A binder for this site on a cupin protein must satisfy two kinds of chemistry at once. Exposed aromatic rings invite nonpolar packing, but beside them lie carboxylates and lysines, which are costly to strip of water unless they receive polar partners. The binder here is an antibody Fv, numbered sequentially along each chain. All structures and binding outcomes are computed, not measured.

Target sequence: MEELEFSERIEKPWGHELIWAKSCSGDGYVGKILFIKAGHRLSFQYHEEKEETILVKSGTLYLETEGFVDKPEKRKVIKLEPGKTFYIAPFYTHRFMAEENDVELIEVSTTQLEDVVRLEDDYGR

Starting heavy and light chains: VH: QVQLVQSGAEVKKPGSSVKVSCKASGGHFSIYIINWVRQAPGQGLEWMGGIIVRYGTTNYAQKFQGRVTITADKSTSTAYMELSSLRSEDTAVYYCARSHLVNPGLTPELDVWGQGTTVTVSS VL: QSVLTQPPSASGTPGQRVTISCSGSSSNIGRYTVNWYQQLPGTAPKLLIYDNDERASGVPDRFSGSKSGTSASLAISGLQSEDEADYYCAASESIDGTIVFGGGIKLTVL

Structure prediction before any mutation:
Amino acid sequence: MEELEFSERIEKPWGHELIWAKSCSGDGYVGKILFIKAGHRLSFQYHEEKEETILVKSGTLYLETEGFVDKPEKRKVIKLEPGKTFYIAPFYTHRFMAEENDVELIEVSTTQLEDVVRLEDDYGR
Amino acid sequence: QVQLVQSGAEVKKPGSSVKVSCKASGGHFSIYIINWVRQAPGQGLEWMGGIIVRYGTTNYAQKFQGRVTITADKSTSTAYMELSSLRSEDTAVYYCARSHLVNPGLTPELDVWGQGTTVTVSS
Amino acid sequence: QSVLTQPPSASGTPGQRVTISCSGSSSNIGRYTVNWYQQLPGTAPKLLIYDNDERASGVPDRFSGSKSGTSASLAISGLQSEDEADYYCAASESIDGTIVFGGGIKLTVL
Repeated sequence: MEELEFSERIEKPWGHELIWAKSCSGDGYVGKILFIKAGHRLSFQYHEEKEETILVKSGTLYLETEGFVDKPEKRKVIKLEPGKTFYIAPFYTHRFMAEENDVELIEVSTTQLEDVVRLEDDYGR
Repeated sequence: QVQLVQSGAEVKKPGSSVKVSCKASGGHFSIYIINWVRQAPGQGLEWMGGIIVRYGTTNYAQKFQGRVTITADKSTSTAYMELSSLRSEDTAVYYCARSHLVNPGLTPELDVWGQGTTVTVSS
Repeated sequence: QSVLTQPPSASGTPGQRVTISCSGSSSNIGRYTVNWYQQLPGTAPKLLIYDNDERASGVPDRFSGSKSGTSASLAISGLQSEDEADYYCAASESIDGTIVFGGGIKLTVL
């Protein structure tokens, strides 16, 4: 079996992403893997159009949220073990965090890859 | 603040139809589910159906399947519920209520309600 | 009949703790989260509790929710006269986000 040729690697301050599926047919979809280094965390952010579902493949994911920007909740952290999924709608605030272990997430999403509003960012972006 | 404002009271004859409007303001209408809930006099709450505004996807309670039509107009931030073949038993207050798209194991949270629209069906 | 079963009424005196029950099945409460709504006379319902036990914005912490198996409970501690209202539990029955309500319970504060 030949190795699949489509795979985009994107370096990030917290680790990297691997885009393993992308289709623009119809509304389109994107599949990617996020590799989050232990002790690192992503931006606290939301999307205006993009929606996504994640699956924890390995490690323990800590997901920080305040709920929807137009229905804010107390800031909380949700612990997600391997095999757990989480749906992230547009305008739902979220931050992915790894603590003791590296975290590997599988993500499927709509195609708006640049759609990020960062509310808090460890890296000054 | 997100608000839902409904159209005014209606008096209808049996066999006719009614269409109630629900206008949203102060939020992001495109990501809402607009739910319709009715309450007959002295009775409890009854979910009729809802629309996922982003996709125009509707879901109706089995009891109302075939009689209810829910639509949304993104350009005016307005949802509509039309109930046909009215009977006296359809006399009720009709509410619209907002929820967001949520994880599959969650029950939609109706956190903003319209003021209600009284529909009276009498001959 | 309501898919979710609630007693038709309950009563208490100011300062007491009351517990309001809601009974369902494995296809609703057993699988989906429970929300609670308060309806004061002549008004639209108000979201009180969501996600089984989370208080909605502005709801006093004397209101609390819980869920066990196919049953859910709303507890009101330090009962006050303004708590006199109808209370509804609600849950989904499908992944598509349908909603079923309990029959409602009229709470009287004596």

In the starting model, heavy CDR-H1 and CDR-H3 surround the target loop bearing F68, D70 and K71, and CDR-H3 also reaches the strand bearing target Y87. Heavy CDR-H2 meets target E51, and the light framework meets target E73. Each mutant is built on and compared with the incumbent, the best design so far.

The first mutant combines heavy I31L/Y55H with light Y50D. Heavy I31 rests against target F68, P90 and F91, while heavy Y55 and light Y50 hydrogen-bond to target E51 and E73, respectively. For binding, the combination is predicted to be very harmful. No reliable complex emerges. An aspartate near target E73 may be repelled, but any of the substitutions could be responsible.

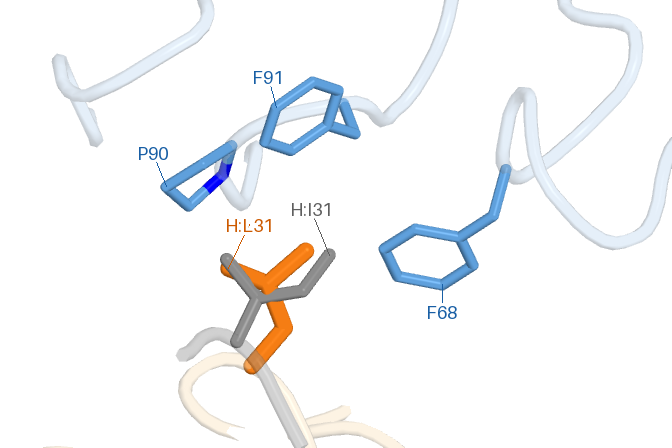
Heavy I31L beside target F68, P90 and F91, with the old side chain gray, the new one orange and target residues blue. The close-ups each come from a single predicted structure, whose polar contacts are dashed; only those that persist from model to model count as bonds in the text.

Heavy H100F comes with light T33S/E54D. Heavy H100, in CDR-H3, touches target F68 and hydrogen-bonds to D70; neither light residue has a steady contact. In silico, the set should raise affinity, and it becomes the incumbent. The phenylalanine lies against target F68, D70 and K71, and light D54 grazes target K76. Heavy R98 and D111 lose their salt bridges, but heavy H28 gains a hydrogen bond to target D70, and heavy Y32 and E109 add packing. A closer fit around the phenyl ring is a plausible cause, though its effect is not isolated.

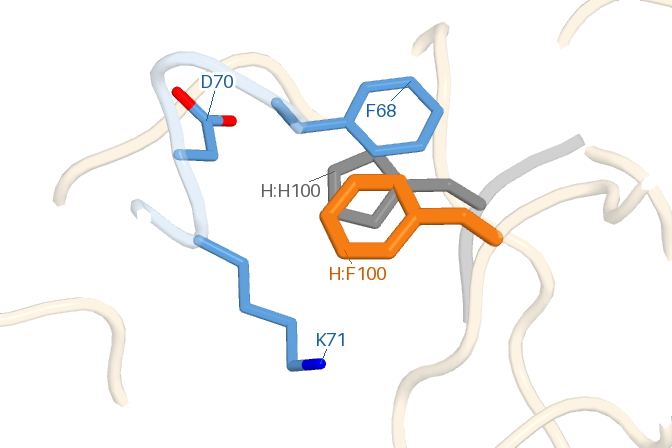
Heavy H100F beside target F68, D70 and K71.

Heavy H28P alters a CDR-H1 residue that touches target F91 and hydrogen-bonds to D70 through both backbone and side chain. The predicted consequence is that binding worsens greatly. Proline preserves the packing, but it has neither a backbone NH nor a polar side chain. The lost hydrogen bonds probably outweigh the salt bridges that appear elsewhere.

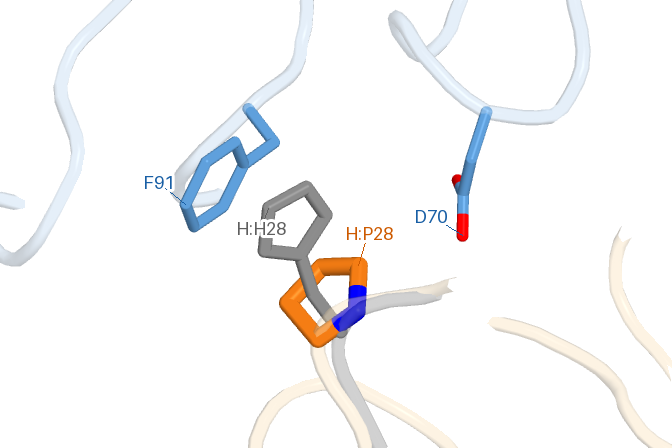
Heavy H28P beside target D70 and F91.

In heavy G27A/R54L/R98Q, the most engaged residue is heavy R54, which forms a salt bridge with target E51 and hydrogen-bonds to the E49 backbone. Heavy G27 and R98 only brush the target D70 loop. Per the model, this mutant probably impairs recognition severely. Its placement is uncertain, though leucine's inability to pair with a carboxylate suggests one reason.

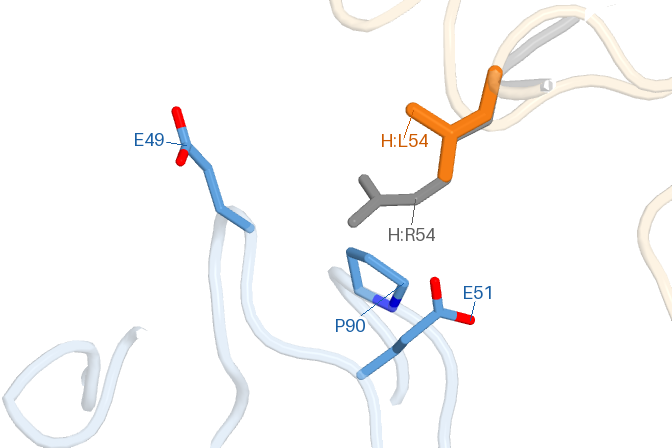
Heavy R54L, laid onto the incumbent's pose, beside target E49, E51 and P90.

Heavy V102R changes a CDR-H3 valine with no steady target contact. The variant probably binds better, by prediction, and becomes the incumbent. Arginine reaches target F68, and light D54 gains a salt bridge with target K76. The longer side chain apparently spans a gap that valine cannot.

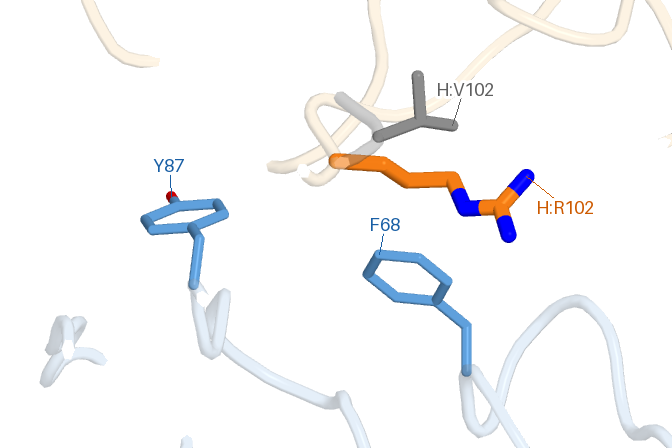
Heavy V102R beside target F68 and Y87.

Heavy G27R/I31L/L101W replaces the glycine skirting target D70, the isoleucine against target F68, P90 and F91, and the leucine on target Y87. Expected binding after these substitutions: sharply reduced. The model finds no dependable pose. Added bulk or altered branching may spoil the fit, and heavy I31L is shared with the first mutant, but it is not tested alone.

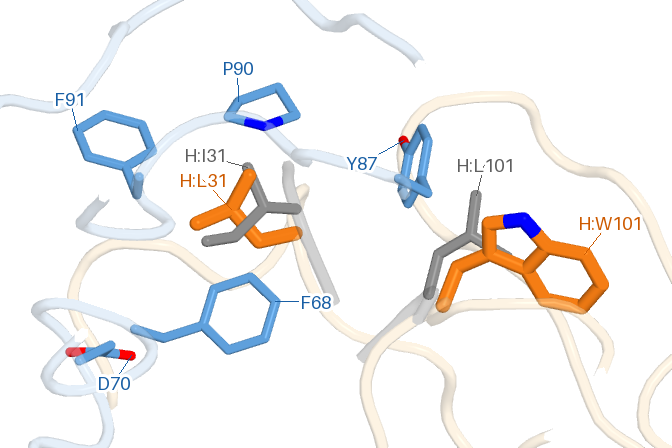
Heavy I31L/L101W beside target F68, D70, Y87, P90 and F91.

Heavy F100I/N103W/E109W reworks CDR-H3. Heavy F100 covers the target D70 loop, heavy N103 touches target F86 and Y87 and hydrogen-bonds to the Y87 backbone, and heavy E109 pairs with target K71. For predicted binding, the set is highly damaging. No clear complex forms, perhaps because large indoles displace well-matched polar groups just as the phenyl ring is removed.

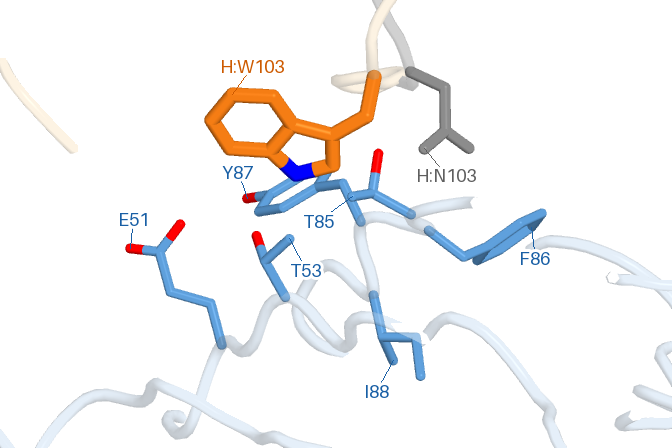
Heavy N103W, laid onto the incumbent's pose, beside target E51, T53 and T85 through I88.

Heavy H28V/I31M/R98K changes the histidine bonded to target D70, the isoleucine on target F68, P90 and F91, and a marginally engaged arginine. In silico, it should lower affinity substantially. The new contacts cannot be assigned, but valine cannot supply histidine's side-chain hydrogen bond, which may contribute.

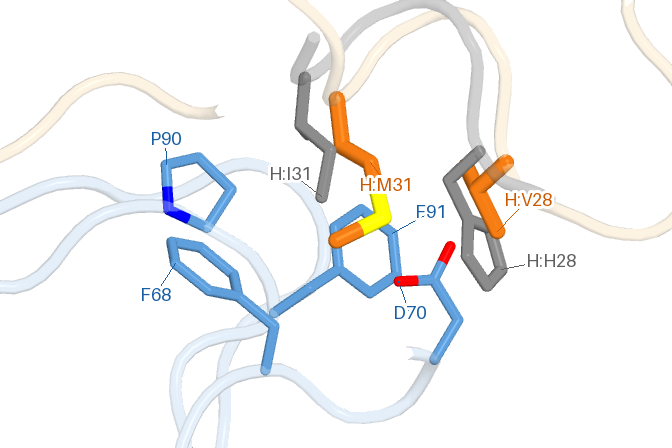
Heavy H28V/I31M beside target F68, D70, P90 and F91.

Light I95S changes a CDR-L3 residue with no lasting target contact. Here the computed consequence is that binding holds about level, and the incumbent stays. Serine also makes no steady contact, presumably because the position lies away from the site.

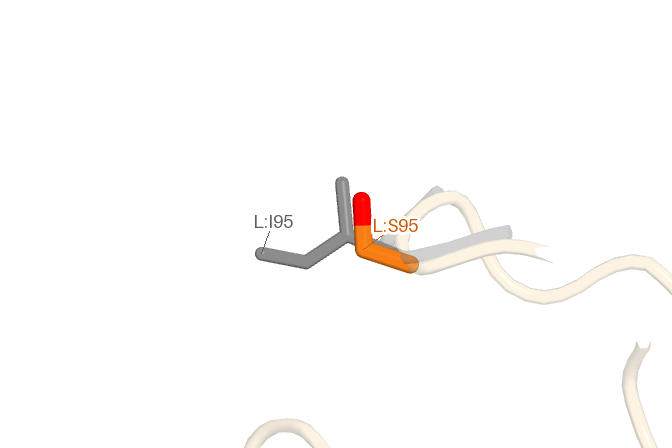
Light I95S, with no target residue near enough to draw.

Heavy H28R/N103F is paired with light Y50H. All the original residues make hydrogen bonds: heavy H28 to target D70, heavy N103 to the target Y87 backbone, and light Y50 to target K71 and E73. Per the model, recognition probably suffers greatly. No trustworthy pose results. Disturbing several polar anchors together is a likely cause, although their shares cannot be separated.

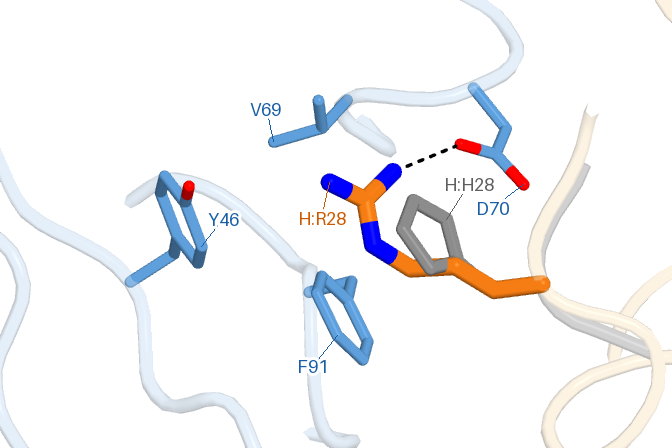
Heavy H28R beside target Y46, V69, D70 and F91.

Light D96N neutralizes a CDR-L3 aspartate that has no steady partner on the target. This variant is predicted to bind about equally well and is not retained. Asparagine is likewise unengaged, so the charge here seems to matter little.

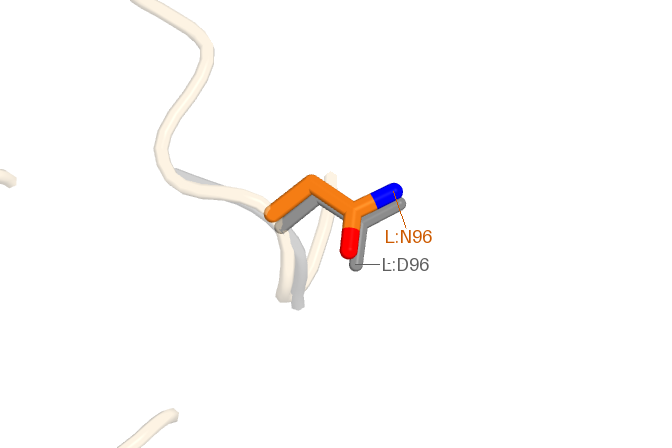
Light D96N, with no target residue near enough to draw.

Heavy R98N/L106H is combined with light I95S. Heavy R98 grazes target D70 and K71, and the other two have no steady contact. Predicted binding after the change: improved, giving a new incumbent. None of the new side chains engages the target steadily, but heavy R102 now forms a salt bridge with target E73, while also approaching the like charge of target K71. Since light I95S alone changes little, the heavy substitutions may act indirectly by adjusting CDR-H3.

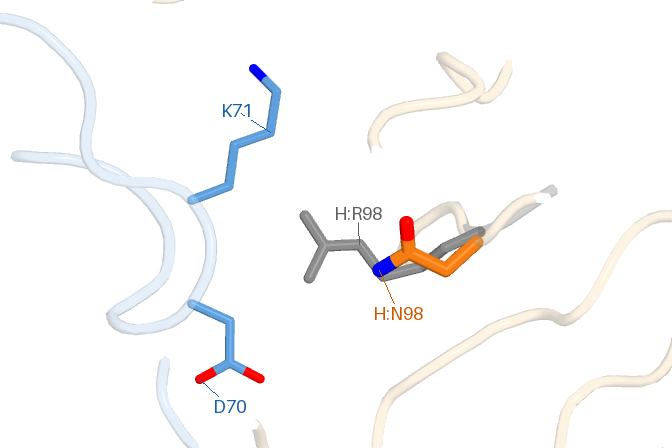
Heavy R98N beside target D70 and K71.

Heavy R102V/H106T with light I99V removes the arginine contacting target F68 and E73 and changes two residues without steady contacts. For modelled binding, this is strongly detrimental. The valine does not engage, and heavy E109 and light Y50 lose some of their contact with target K71. Given the earlier result for heavy V102R alone, losing the arginine is the likeliest cause.

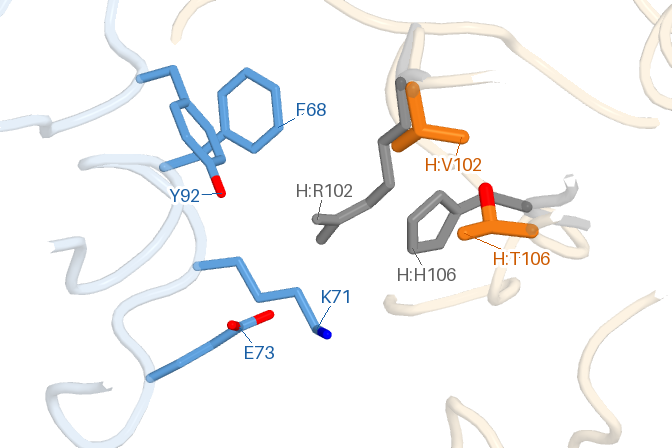
Heavy R102V/H106T beside target F68, K71, E73 and Y92.

Heavy G27M/R102L/E109Y replaces the same arginine, along with the glycine near target D70 and the glutamate paired with target K71. In silico, affinity should fall steeply. Methionine settles against target D70, but leucine only skims target Y87 and tyrosine finds no steady partner. Heavy Y32 and F100 also lose packing. Heavy D111 regains its salt bridge with target K71, apparently too little to compensate.

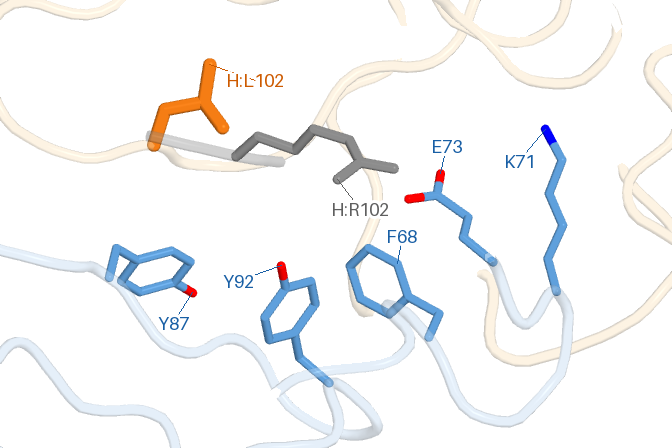
Heavy R102L beside target F68, K71, E73, Y87 and Y92.

Heavy G27A/R54L/N103V alters the glycine near target D70, the arginine bound to target E49 and E51, and the asparagine on the target Y87 strand. The predicted consequence is that binding worsens drastically. There is no reliable pose to inspect, but aliphatic side chains cannot reproduce the polar bonds of heavy R54 and N103, which may explain the result.

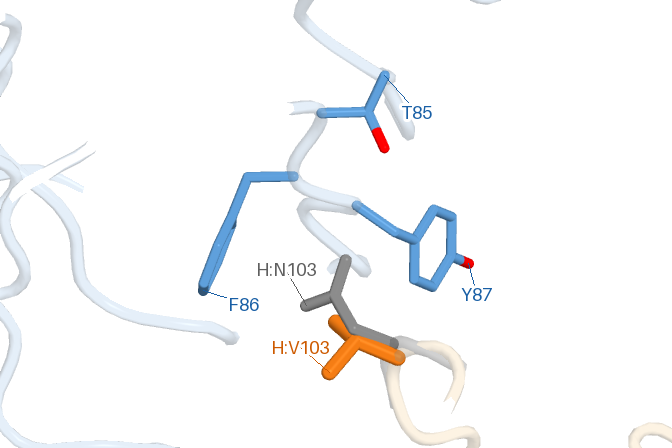
Heavy N103V, laid onto the incumbent's pose, beside target T85, F86 and Y87.

Heavy G27Y changes only the CDR-H1 glycine that brushes target D70. Per the model, it probably weakens recognition greatly. Tyrosine itself scarcely touches that aspartate, while heavy Y32 and F100 lose their packing against it and heavy R102 leaves target F68. Although heavy N103 and D111 gain polar contacts, the added bulk seems to unsettle the surrounding fit.

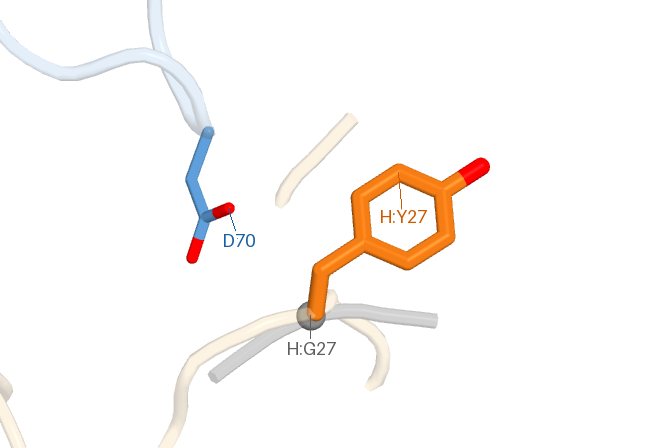
Heavy G27Y beside target D70.

The best design therefore carries heavy R98N/H100F/V102R/L106H and light T33S/E54D/I95S. Its interface is modelled with confidence, and it is predicted to bind far better than the start.

Final heavy and light chains: VH: QVQLVQSGAEVKKPGSSVKVSCKASGGHFSIYIINWVRQAPGQGLEWMGGIIVRYGTTNYAQKFQGRVTITADKSTSTAYMELSSLRSEDTAVYYCANSFLRNPGHTPELDVWGQGTTVTVSS VL: QSVLTQPPSASGTPGQRVTISCSGSSSNIGRYSVNWYQQLPGTAPKLLIYDNDDRASGVPDRFSGSKSGTSASLAISGLQSEDEADYYCAASESSDGTIVFGGGIKLTVL

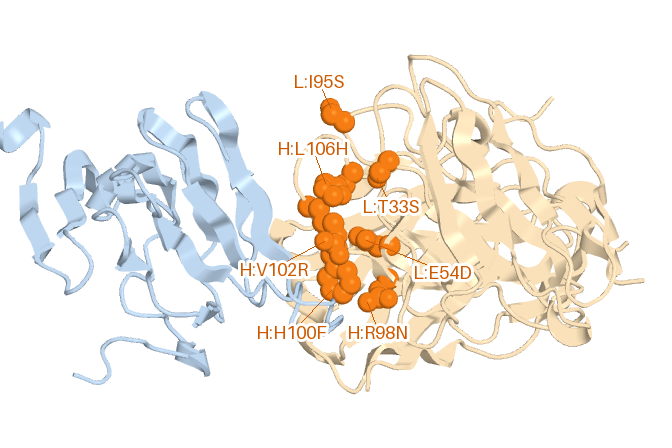
The final complex, with the target pale blue, the binder pale orange and side chains that differ from the start as orange spheres.

The predictions favor a binder that covers this target's aromatic residues while giving its charges suitable partners. Nonpolar packing comes from heavy I31, L101 and an aromatic F100. Target D70 takes hydrogen bonds from heavy H28 and Y32, target E51 pairs with heavy R54 and Y55, and the target Y87 backbone meets the small amide of heavy N103. A long cationic side chain at heavy 102 reaches both target F68 and E73, while acidic heavy E109 and the phenol of light Y50 attend to target K71.

The predictions disfavor proline at heavy 28, a bulky ring at heavy 27 and aliphatic residues at heavy 102. They also argue against trading polar anchors for hydrophobic side chains, although that evidence comes mostly from combined substitutions. Light 95 and 96 appear tolerant of small polar residues, but offer little predicted gain.